# Substitutions in an antibody Fv against LSm6

The target was U6 snRNA-associated Sm-like protein LSm6, a subunit of RNA-binding LSm rings. Its site combined part of a helix with neighbouring strands and loops.

Target sequence: MSRKEALSQFINQIHGRPVAVKLNNGVDYRGVLACLDGYMNICLEQTEEYVNGQLKNKYGDAFIRGNNVLYISTQKRRV

Starting Fv: VH: QVQLVQSGAEVKKPGSSVKVSCKASGYPIKEHFAHWVRQAPGQGLEWIGYILLRAGYTEYNQKFKDKATITADESTNTAYMELSSLRSEDTAVYYCARLGTNGGYWGQGTLVTVSS VL: DIQMTQSPSTLSASVGDRVTITCSASSSLGNIHWYQQKPGKAPKLLIYTTSNLASGVPARFSGSGSGTEFTLTISSLQPDDFATYYCHQGLFIPFTFGQGTKVEVK

Predicted complex (target, then binder):
């Protein structure tokens, strides 16, 4: 199974759910998982940006480049 | 309340270009994906692409990559789609929309007719 | 690209009929959406995330399904329901729609 296929299967399972997306640079985005593009980039809705556990920004929609993603988890799993 | 209002119908000759506008009200256009969808006469719906202005990002259905150019202007709260090198098969109604769980808001559509 | 195939393409029905439209996806999907479109009008969101009614949509509409097979049902067809219906996957780019199912007067 390719990396693209594995990520697609995971995202399909959690689509429309609240998630936390941790970036390689330490920034944490929380929002509703909306979509995946052909470059493994991720779309979020109702997005909040956290740095060191503190809310730094709120956005409507967000786009996150897939090569910057360290991991994705549901909000339950982050507790 | 969220509303998307598109520019009027266009009649174009083959080889020309057209730029369709989509003015948003009720929200800042830079905060949400603006999608474009087309519908050829008697046909179904095809997704063309989208822009997220805050991120400076556009993405296209590969089918339309060399046909459509999507932009937006924060100061007028308006998204645009330009179609180049028009052919008769580009005749369609073109919609702008907010898709997904954002609530399914659509413009009224813009008919582009390409004929000699 | 994920192909969405609706069945039937055209359906003739009378007021009061139970109407069922199916949508098959070329790959497994967690959920899909349904749109209603009348001539000369933009599509209208009917059902989101497989089974949730959009605001203002009558209870006679329902959606179900999982994996590759999804269903839109109208329990008792009304005059306002003669329209074309599209299923849609909005997760994997490029987003795709079914070819449409036209529900028309018998």
């Amino acid at each position: 199974m390719s990396r693209k296929e594995a990520l697609s299967q995971f995202i399909n399972q959690i689509h429309g759910r609240p998630v936390a997306v941790k970036l390689n640079n330490g920034v944490d985005y929380r929002g509703v998982l909306a979509c995946l593009d052909g470059y493994m980039n991720i779309c979020l809705e109702q997005t909040e940006e956290y740095v060191n556990g503190q809310l730094k920004n709120k956005y409507g929609d967000a786009f996150i480049r897939g090569n910057n993603v360290l991991y994705i988890s549901t909000q339950k799993r982050r507790v | 309340q969220v509303q998307l209002v598109q520019s009027g119908a266009e009649v174009k000759k083959p080889g020309s270009s057209v730029k369709v506008s989509c003015k948003a009200s009720g929200y800042p256009i830079k905060e949400h994906f603006a999608h474009w969808v087309r519908q050829a006469p008697g046909q179904g719906l095809e997704w063309i692409g989208y822009i997220l202005l805050r991120a400076g990002y556009t993405e296209y259905n590969q089918k339309f990559k060399d046909k459509a150019t999507i932009t937006a202007d924060e100061s007028t709260n308006t998204a645009y789609m330009e179609l180049s090198s028009l052919r008769s098969e580009d005749t369609a109604v073109y919609y702008c929309a907010r898709l997904g769980t954002n609530g399914g808001y659509w413009g009224q559509g813009t008919l582009v007719t390409v004929s000699s | 690209d994920i192909q969405m195939t609706q069945s039937p393409s055209t359906l003739s029905a009378s007021v009061g009929d139970r109407v069922t439209i199916t949508c098959s996806a070329s790959s497994s999907l967690g959920n899909i959406h349904w749109y209603q479109q009348k001539p000369g009008k933009a599509p209208k969101l009917l059902i989101y995330t497989t089974s949730n009614l959009a605001s203002g949509v009558p209870a006679r509409f329902s959606g179900s399904g999982s994996g590759t097979e999804f269903t839109l049902t109208i329990s008792s067809l009304q005059p306002d329901d003669f329209a074309t219906y599209y299923c849609h996957q909005g997760l994997f780019i490029p987003f795709t729609f079914g070819q449409g199912t036209k529900v028309e007067v018998k």

All structures were models, and every effect on binding was predicted by evaluating those models rather than measured. Numbering is sequential along each chain and follows no antibody scheme. Binder residues are labelled VH or VL; unlabelled residues belong to the target.

In the starting model, VL met the helix at N12, the adjoining H15, and strand residues C35 and L36. VH covered C43, E45 and the stretch from Y59 to F63. Each variant was made from the running best, initially this Fv, and compared with it.

## VH Y50R, Y57L, N102S and VL G90D

These four substitutions left predicted binding essentially unchanged. VH L57 kept the tyrosine's packing on F63 but could not hydrogen-bond to D37. VH R50 only grazed C43, and VH S102 gave up the asparagine's bonds to E45 and D61. VL D90 gained a hydrogen bond to H15 while VL N31 lost its own. The losses may have been minor or offset, and the starting Fv remained the running best.

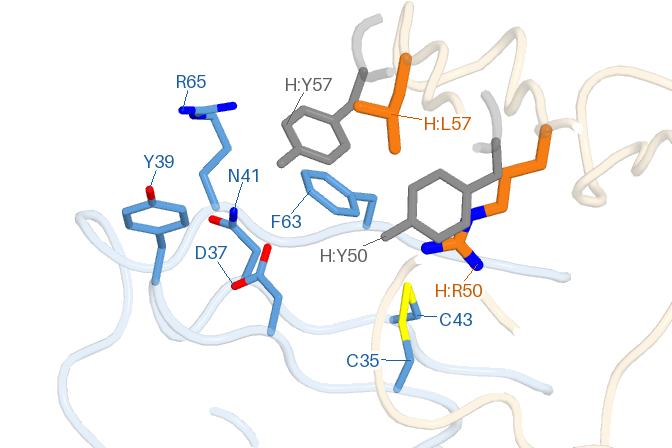
VH Y57L and Y50R near target D37, C43 and F63, with old side chains gray, new ones orange and target residues blue. The close-ups each come from a single predicted structure, whose polar contacts are dashed; the discussion ignores those that don't recur across predictions.

## VH R54K and VL L91W

Predicted affinity fell with this pair, which was discarded. VH R54 had rested against Y59, while VL L91 had fitted among N12, H15 and C35, its backbone hydrogen-bonded to that of L36. Tryptophan may have been too bulky there, but no reliable pose emerged, and the lysine could also have contributed.

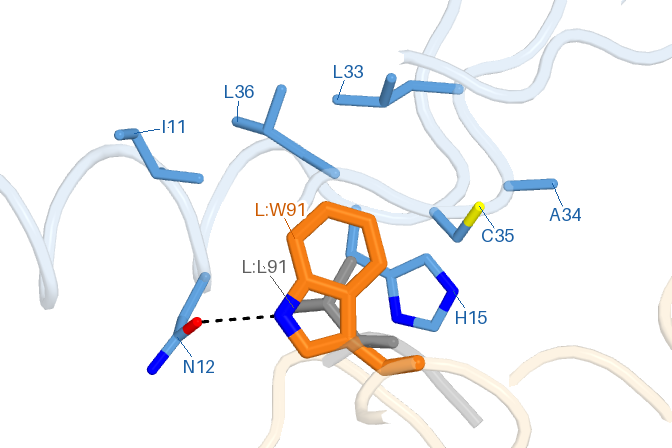
VL L91W beside target N12, H15, C35 and L36.

## VH F33Q, A55L and VL N31L, F92V

This variant sharply reduced predicted binding and was dropped. It removed the VH F33 ring from C43 and D61, the VL F92 ring from N12 and L36, and the VL N31 amide that bonded to H15. VH A55 had only brushed F63. Losing aromatic surface on both chains was a plausible cause, though the complex could not be modelled with confidence.

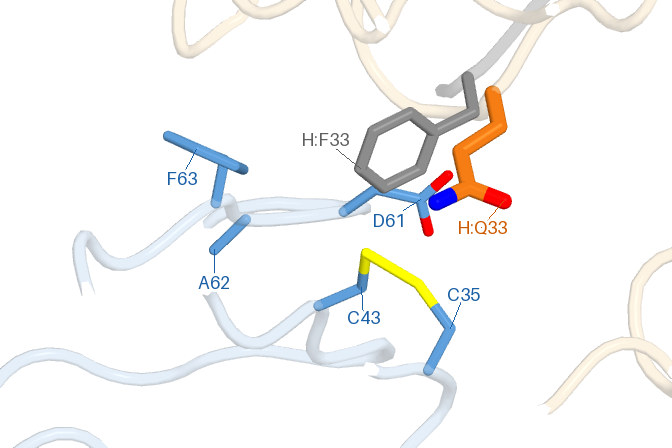
VH F33Q, with the variant laid onto the earlier pose, near target C43, D61 and F63.

## VH L52M

Alone, VH L52M reduced predicted binding, so leucine stayed. It had packed against D61, A62 and F63. Methionine is similarly hydrophobic but unbranched and more flexible, suggesting that shape mattered here, although its own placement was uncertain.

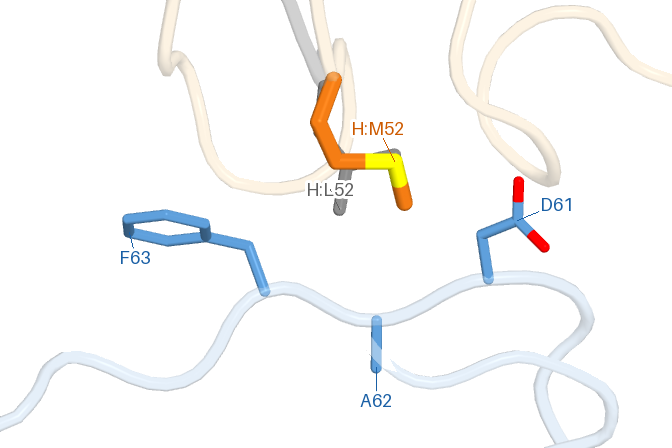
VH L52M beside target D61, A62 and F63.

## VH F33Y, R54M, N102L and VL L91R

Predicted affinity fell steeply, and the set was rejected. VH Y33 added a hydroxyl to the ring that had lain on C43 and D61, VH M54 removed a charge beside Y59, and VH L102 put hydrocarbon where an amide had bonded to E45 and D61. VL R91 brought charge into leucine's packing site. Without a dependable pose, no single cause could be identified.

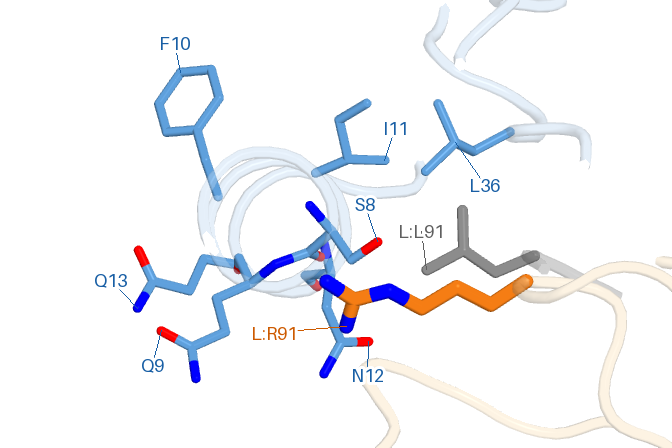
VL L91R, with the variant laid onto the earlier pose, near target I11, N12 and L36.

## VL L91Y

With VL L91Y, predicted binding was about unchanged. Tyrosine packed on H15 and A34, giving up leucine's contacts with N12 and C35 and the backbone bond to L36. Hydrogen bonds from VH Y57, VL G30 and VL N31 also disappeared, while VL F92 reached H15. New packing may have compensated, so a larger ring was tolerable here, but it was not adopted.

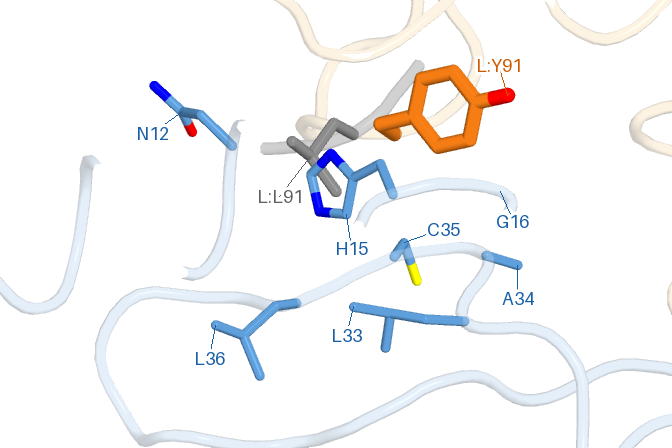
VL L91Y among target N12, H15, A34 and L36.

## VH N102G and VL S28G, L29A, L91D

Together these substitutions greatly reduced predicted binding, and none was kept. VH N102 had bonded to E45 and D61, the VL S28 backbone had bonded to N12, and VL L29 had lain at the edge of N12. No trustworthy pose was obtained. Burying aspartate in place of VL L91 could have been costly, as could loosening CDR-L1 with smaller residues.

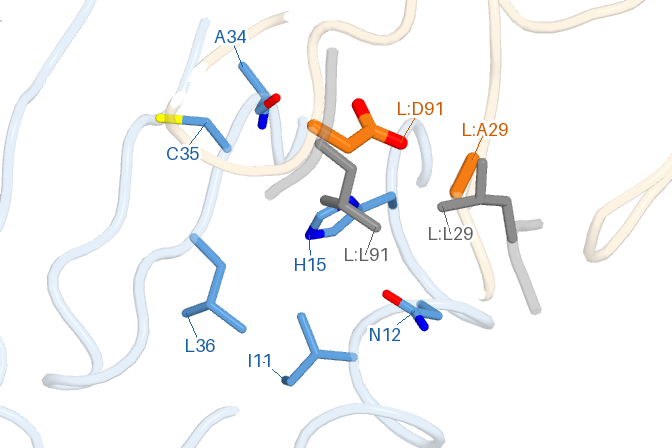
VL L91D and L29A near target N12, H15, C35 and L36.

## VH Y57V and N102G

Predicted affinity rose greatly, making this variant the running best. VH V57 still packed on F63 but lost the hydrogen bond to D37, and VH G102 made no lasting target contact. Meanwhile, VH T101 gained packing on G16 and A34, and VH E59 on D37.

Glycine allows backbone conformations that other residues disfavor and may have let CDR-H3 settle closer, although neither substitution was tested alone. Its presence in the preceding variant showed how an edit's company can obscure its effect.

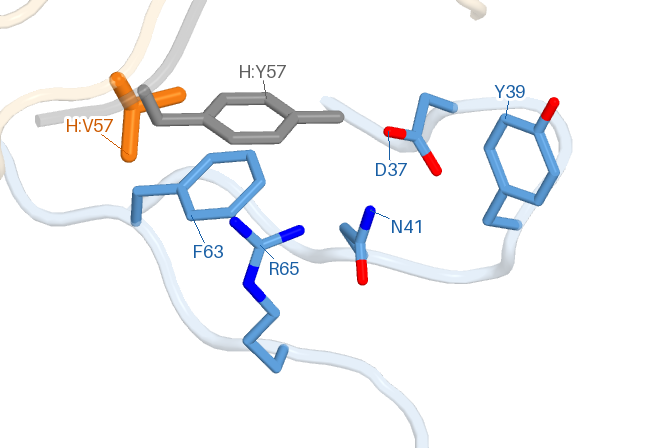
VH Y57V near target D37, F63 and R65.

## VH H32Y

This single substitution improved predicted binding and was carried forward. Histidine had packed on D61 and hydrogen-bonded to it. Tyrosine lost that bond but covered both G60 and D61, and neighbouring VH F33 gained contact with F63. Because glycine leaves the target backbone exposed, a broader ring probably suited this surface.

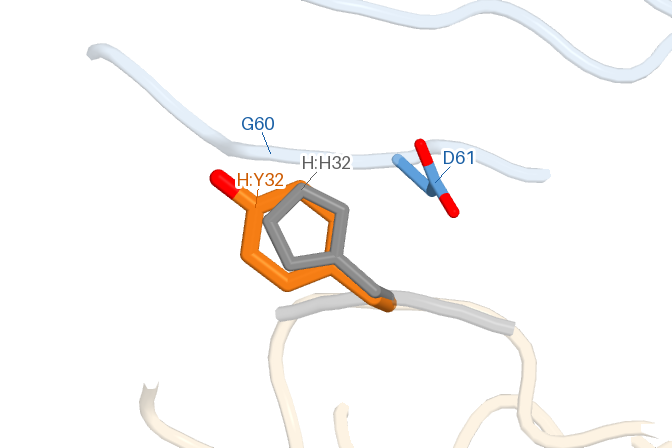
VH H32Y beside target G60 and D61.

## VH Y32W, L52F, L99Y and VL F92G

A large fall in predicted affinity ruled out this combination. Larger rings replaced VH Y32 over G60 and D61, VH L52 against D61 and A62, and VH L99 at the fringe of E45. VL G92 removed the side chain that had covered N12 and L36. Crowding and lost packing were both possible, but the pose was too uncertain to distinguish them.

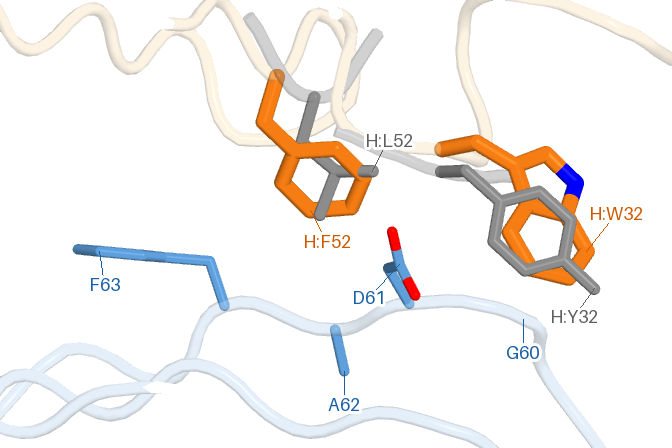
VH L52F and Y32W near target G60, D61, A62 and F63.

## VH T101V

Predicted binding was virtually unchanged by VH T101V, and threonine stayed in the running best. Valine, nearly the same shape, kept the packing on G16, A34 and E45 and the backbone bond to E45. It lost contact with H15 and the side-chain bond to E45, which suggested that shape mattered more than the hydroxyl.

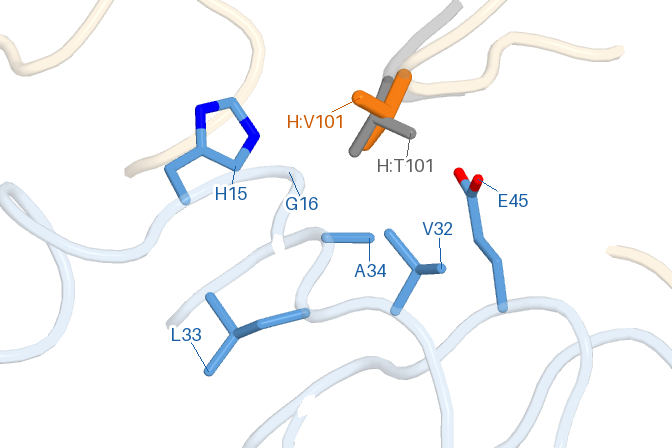
VH T101V near target H15, G16, A34 and E45.

## VH G100R, T101V and VL G30N, G90N

Predicted binding improved, and all four substitutions entered the running best. VL N30 preserved the backbone bond to N12 and added packing against it. VH V101 retained threonine's packing and backbone bond. VH R100 brought positive charge near E45 but only skimmed it, and VL N90 stayed peripheral to H15, A34 and C35. VH F33 lost contact with F63, and VL N31 its bond to H15. Since valine alone had been neutral, the gain probably involved the glycine replacements, which may also have stiffened the loops.

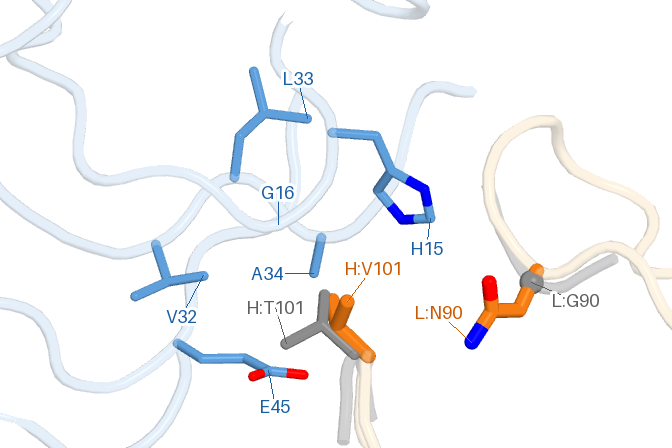
VH T101V and VL G90N near target H15, G16, A34 and E45.

## VH V57W and V101Y

Exchanging both valines for aromatics reduced predicted binding, so the valines stayed. VH W57 reached R65 as well as F63. VH Y101 gained a hydrogen bond to the H15 backbone but stopped packing on A34 and E45, and VL I93 lost its packing on L36. The larger rings may have disturbed the fit despite their new contacts.

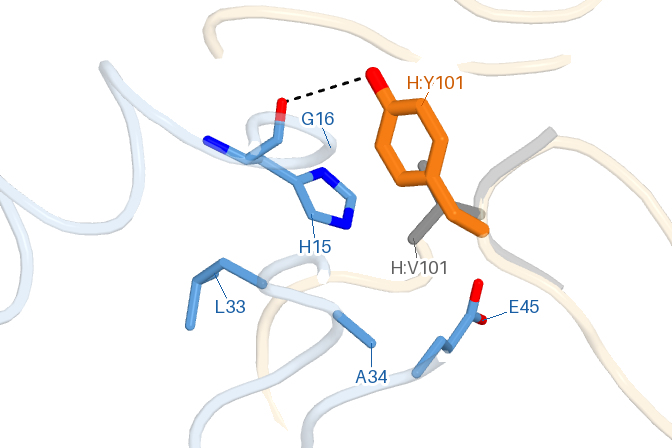
VH V101Y near target H15, G16, A34 and E45.

## VH R54S, G56D and VL L91A, F92Y

Predicted affinity dropped markedly, and this variant was set aside. VL A91 kept H15 and the backbone bond to L36 but no longer reached I11, N12 or C35. VH S54 lost arginine's packing on Y59 and its bond to the D61 backbone, and VH E31 lost its bond to G60. VH D56, like the glycine, made no persistent contact. New bonds from VL Y92 to the S8 and N12 backbone, and from VL N30 to that of H15, apparently could not offset these losses.

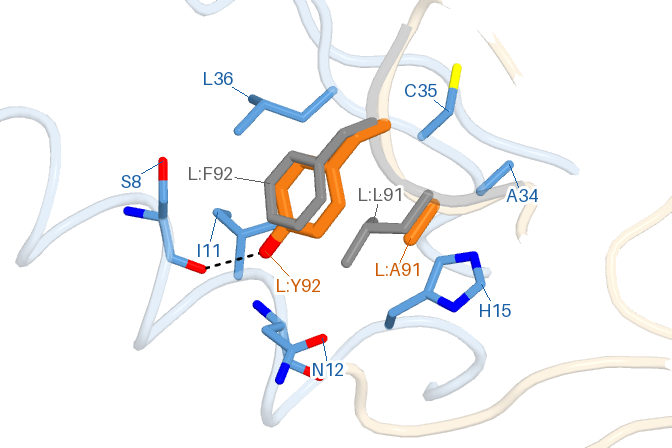
VL L91A and F92Y near target S8, I11, N12, H15 and L36.

## VH R100Q

VH R100Q left predicted binding much the same and was not retained. Where arginine had made only glancing contact, glutamine packed on E45 and hydrogen-bonded to D61. VH F33 regained F63, while VH V101 lost H15. Positive charge therefore seemed dispensable at this position.

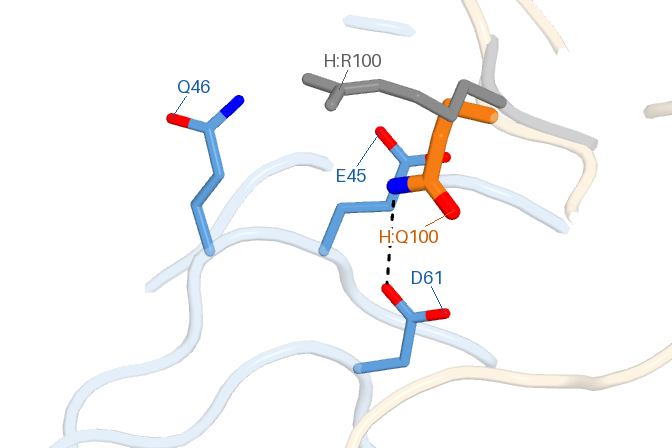
VH R100Q near target E45, Q46 and D61.

## VL F92S and I93L

These neighbouring substitutions reduced predicted binding and were discarded. Phenylalanine had spanned S8, N12 and L36, whereas serine merely brushed L36. VL L93 kept C35, D37 and the backbone bond to L36, but lost packing on L36. VH V101 lost H15, although the VL N90 backbone gained a bond to it. Thinner coverage of the helix and L36 was the likeliest explanation.

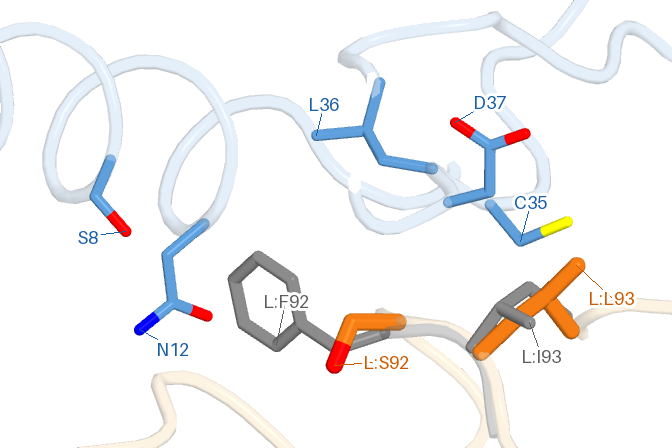
VL I93L and F92S near target S8, N12, L36 and D37.

## VH Y32V, Y50R, R54K and VL H33Y

Predicted affinity fell, leaving the running best in place. VH V32 no longer covered G60, VH R50 scarcely met C43, and VH K54 kept Y59 but lost the bond to the D61 backbone. VL Y33 made only slight contact with H15. Packing elsewhere shifted, and VH R100 formed a salt bridge with E45, which apparently did not make up for the losses.

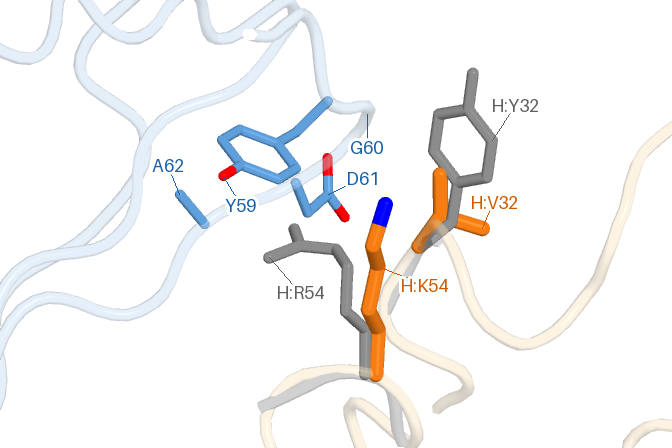
VH R54K and Y32V near target Y59, G60, D61 and A62.

## The resulting Fv and what LSm6 favors

The best design overall carried VH H32Y, Y57V, G100R, T101V and N102G with VL G30N and G90N. Its interface was modelled confidently, and its predicted binding was greatly improved over the start.

Final Fv: VH: QVQLVQSGAEVKKPGSSVKVSCKASGYPIKEYFAHWVRQAPGQGLEWIGYILLRAGVTEYNQKFKDKATITADESTNTAYMELSSLRSEDTAVYYCARLRVGGGYWGQGTLVTVSS VL: DIQMTQSPSTLSASVGDRVTITCSASSSLNNIHWYQQKPGKAPKLLIYTTSNLASGVPARFSGSGSGTEFTLTISSLQPDDFATYYCHQNLFIPFTFGQGTKVEVK

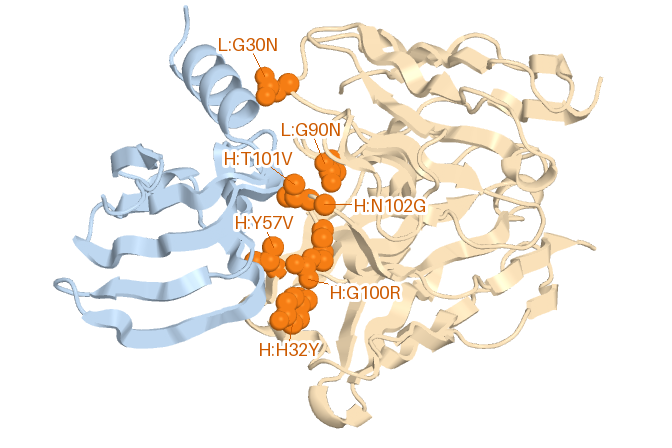
The final complex, with the target pale blue, the binder pale orange and side chains that differ from the start as orange spheres.

On the helix side, the predictions favored hydrophobic coverage from CDR-L3: leucine at VL 91, with tyrosine tolerated, phenylalanine at VL 92 and isoleucine at VL 93. VL 91 and 93 also made backbone bonds to L36, as VL 28 and 30 did to N12.

Along Y59 to F63, they favored tyrosine at VH 32 and leucine at VH 52, supported by VH F33, VH R54 and the backbone bond from VH E31 to D61. The best models had a compact valine at VH 57 against F63, and valine or threonine at VH 101 against G16, A34 and E45, followed by glycine at VH 102.

The changes to avoid, mostly inferred from combined substitutions, were charged or very small residues at VL 91, loss of the ring at VL 92, methionine at VH 52, and bulky aromatics at VH 57 and 101 together. Across this site, the predictions generally favored well-fitted packing over additional side-chain hydrogen bonds.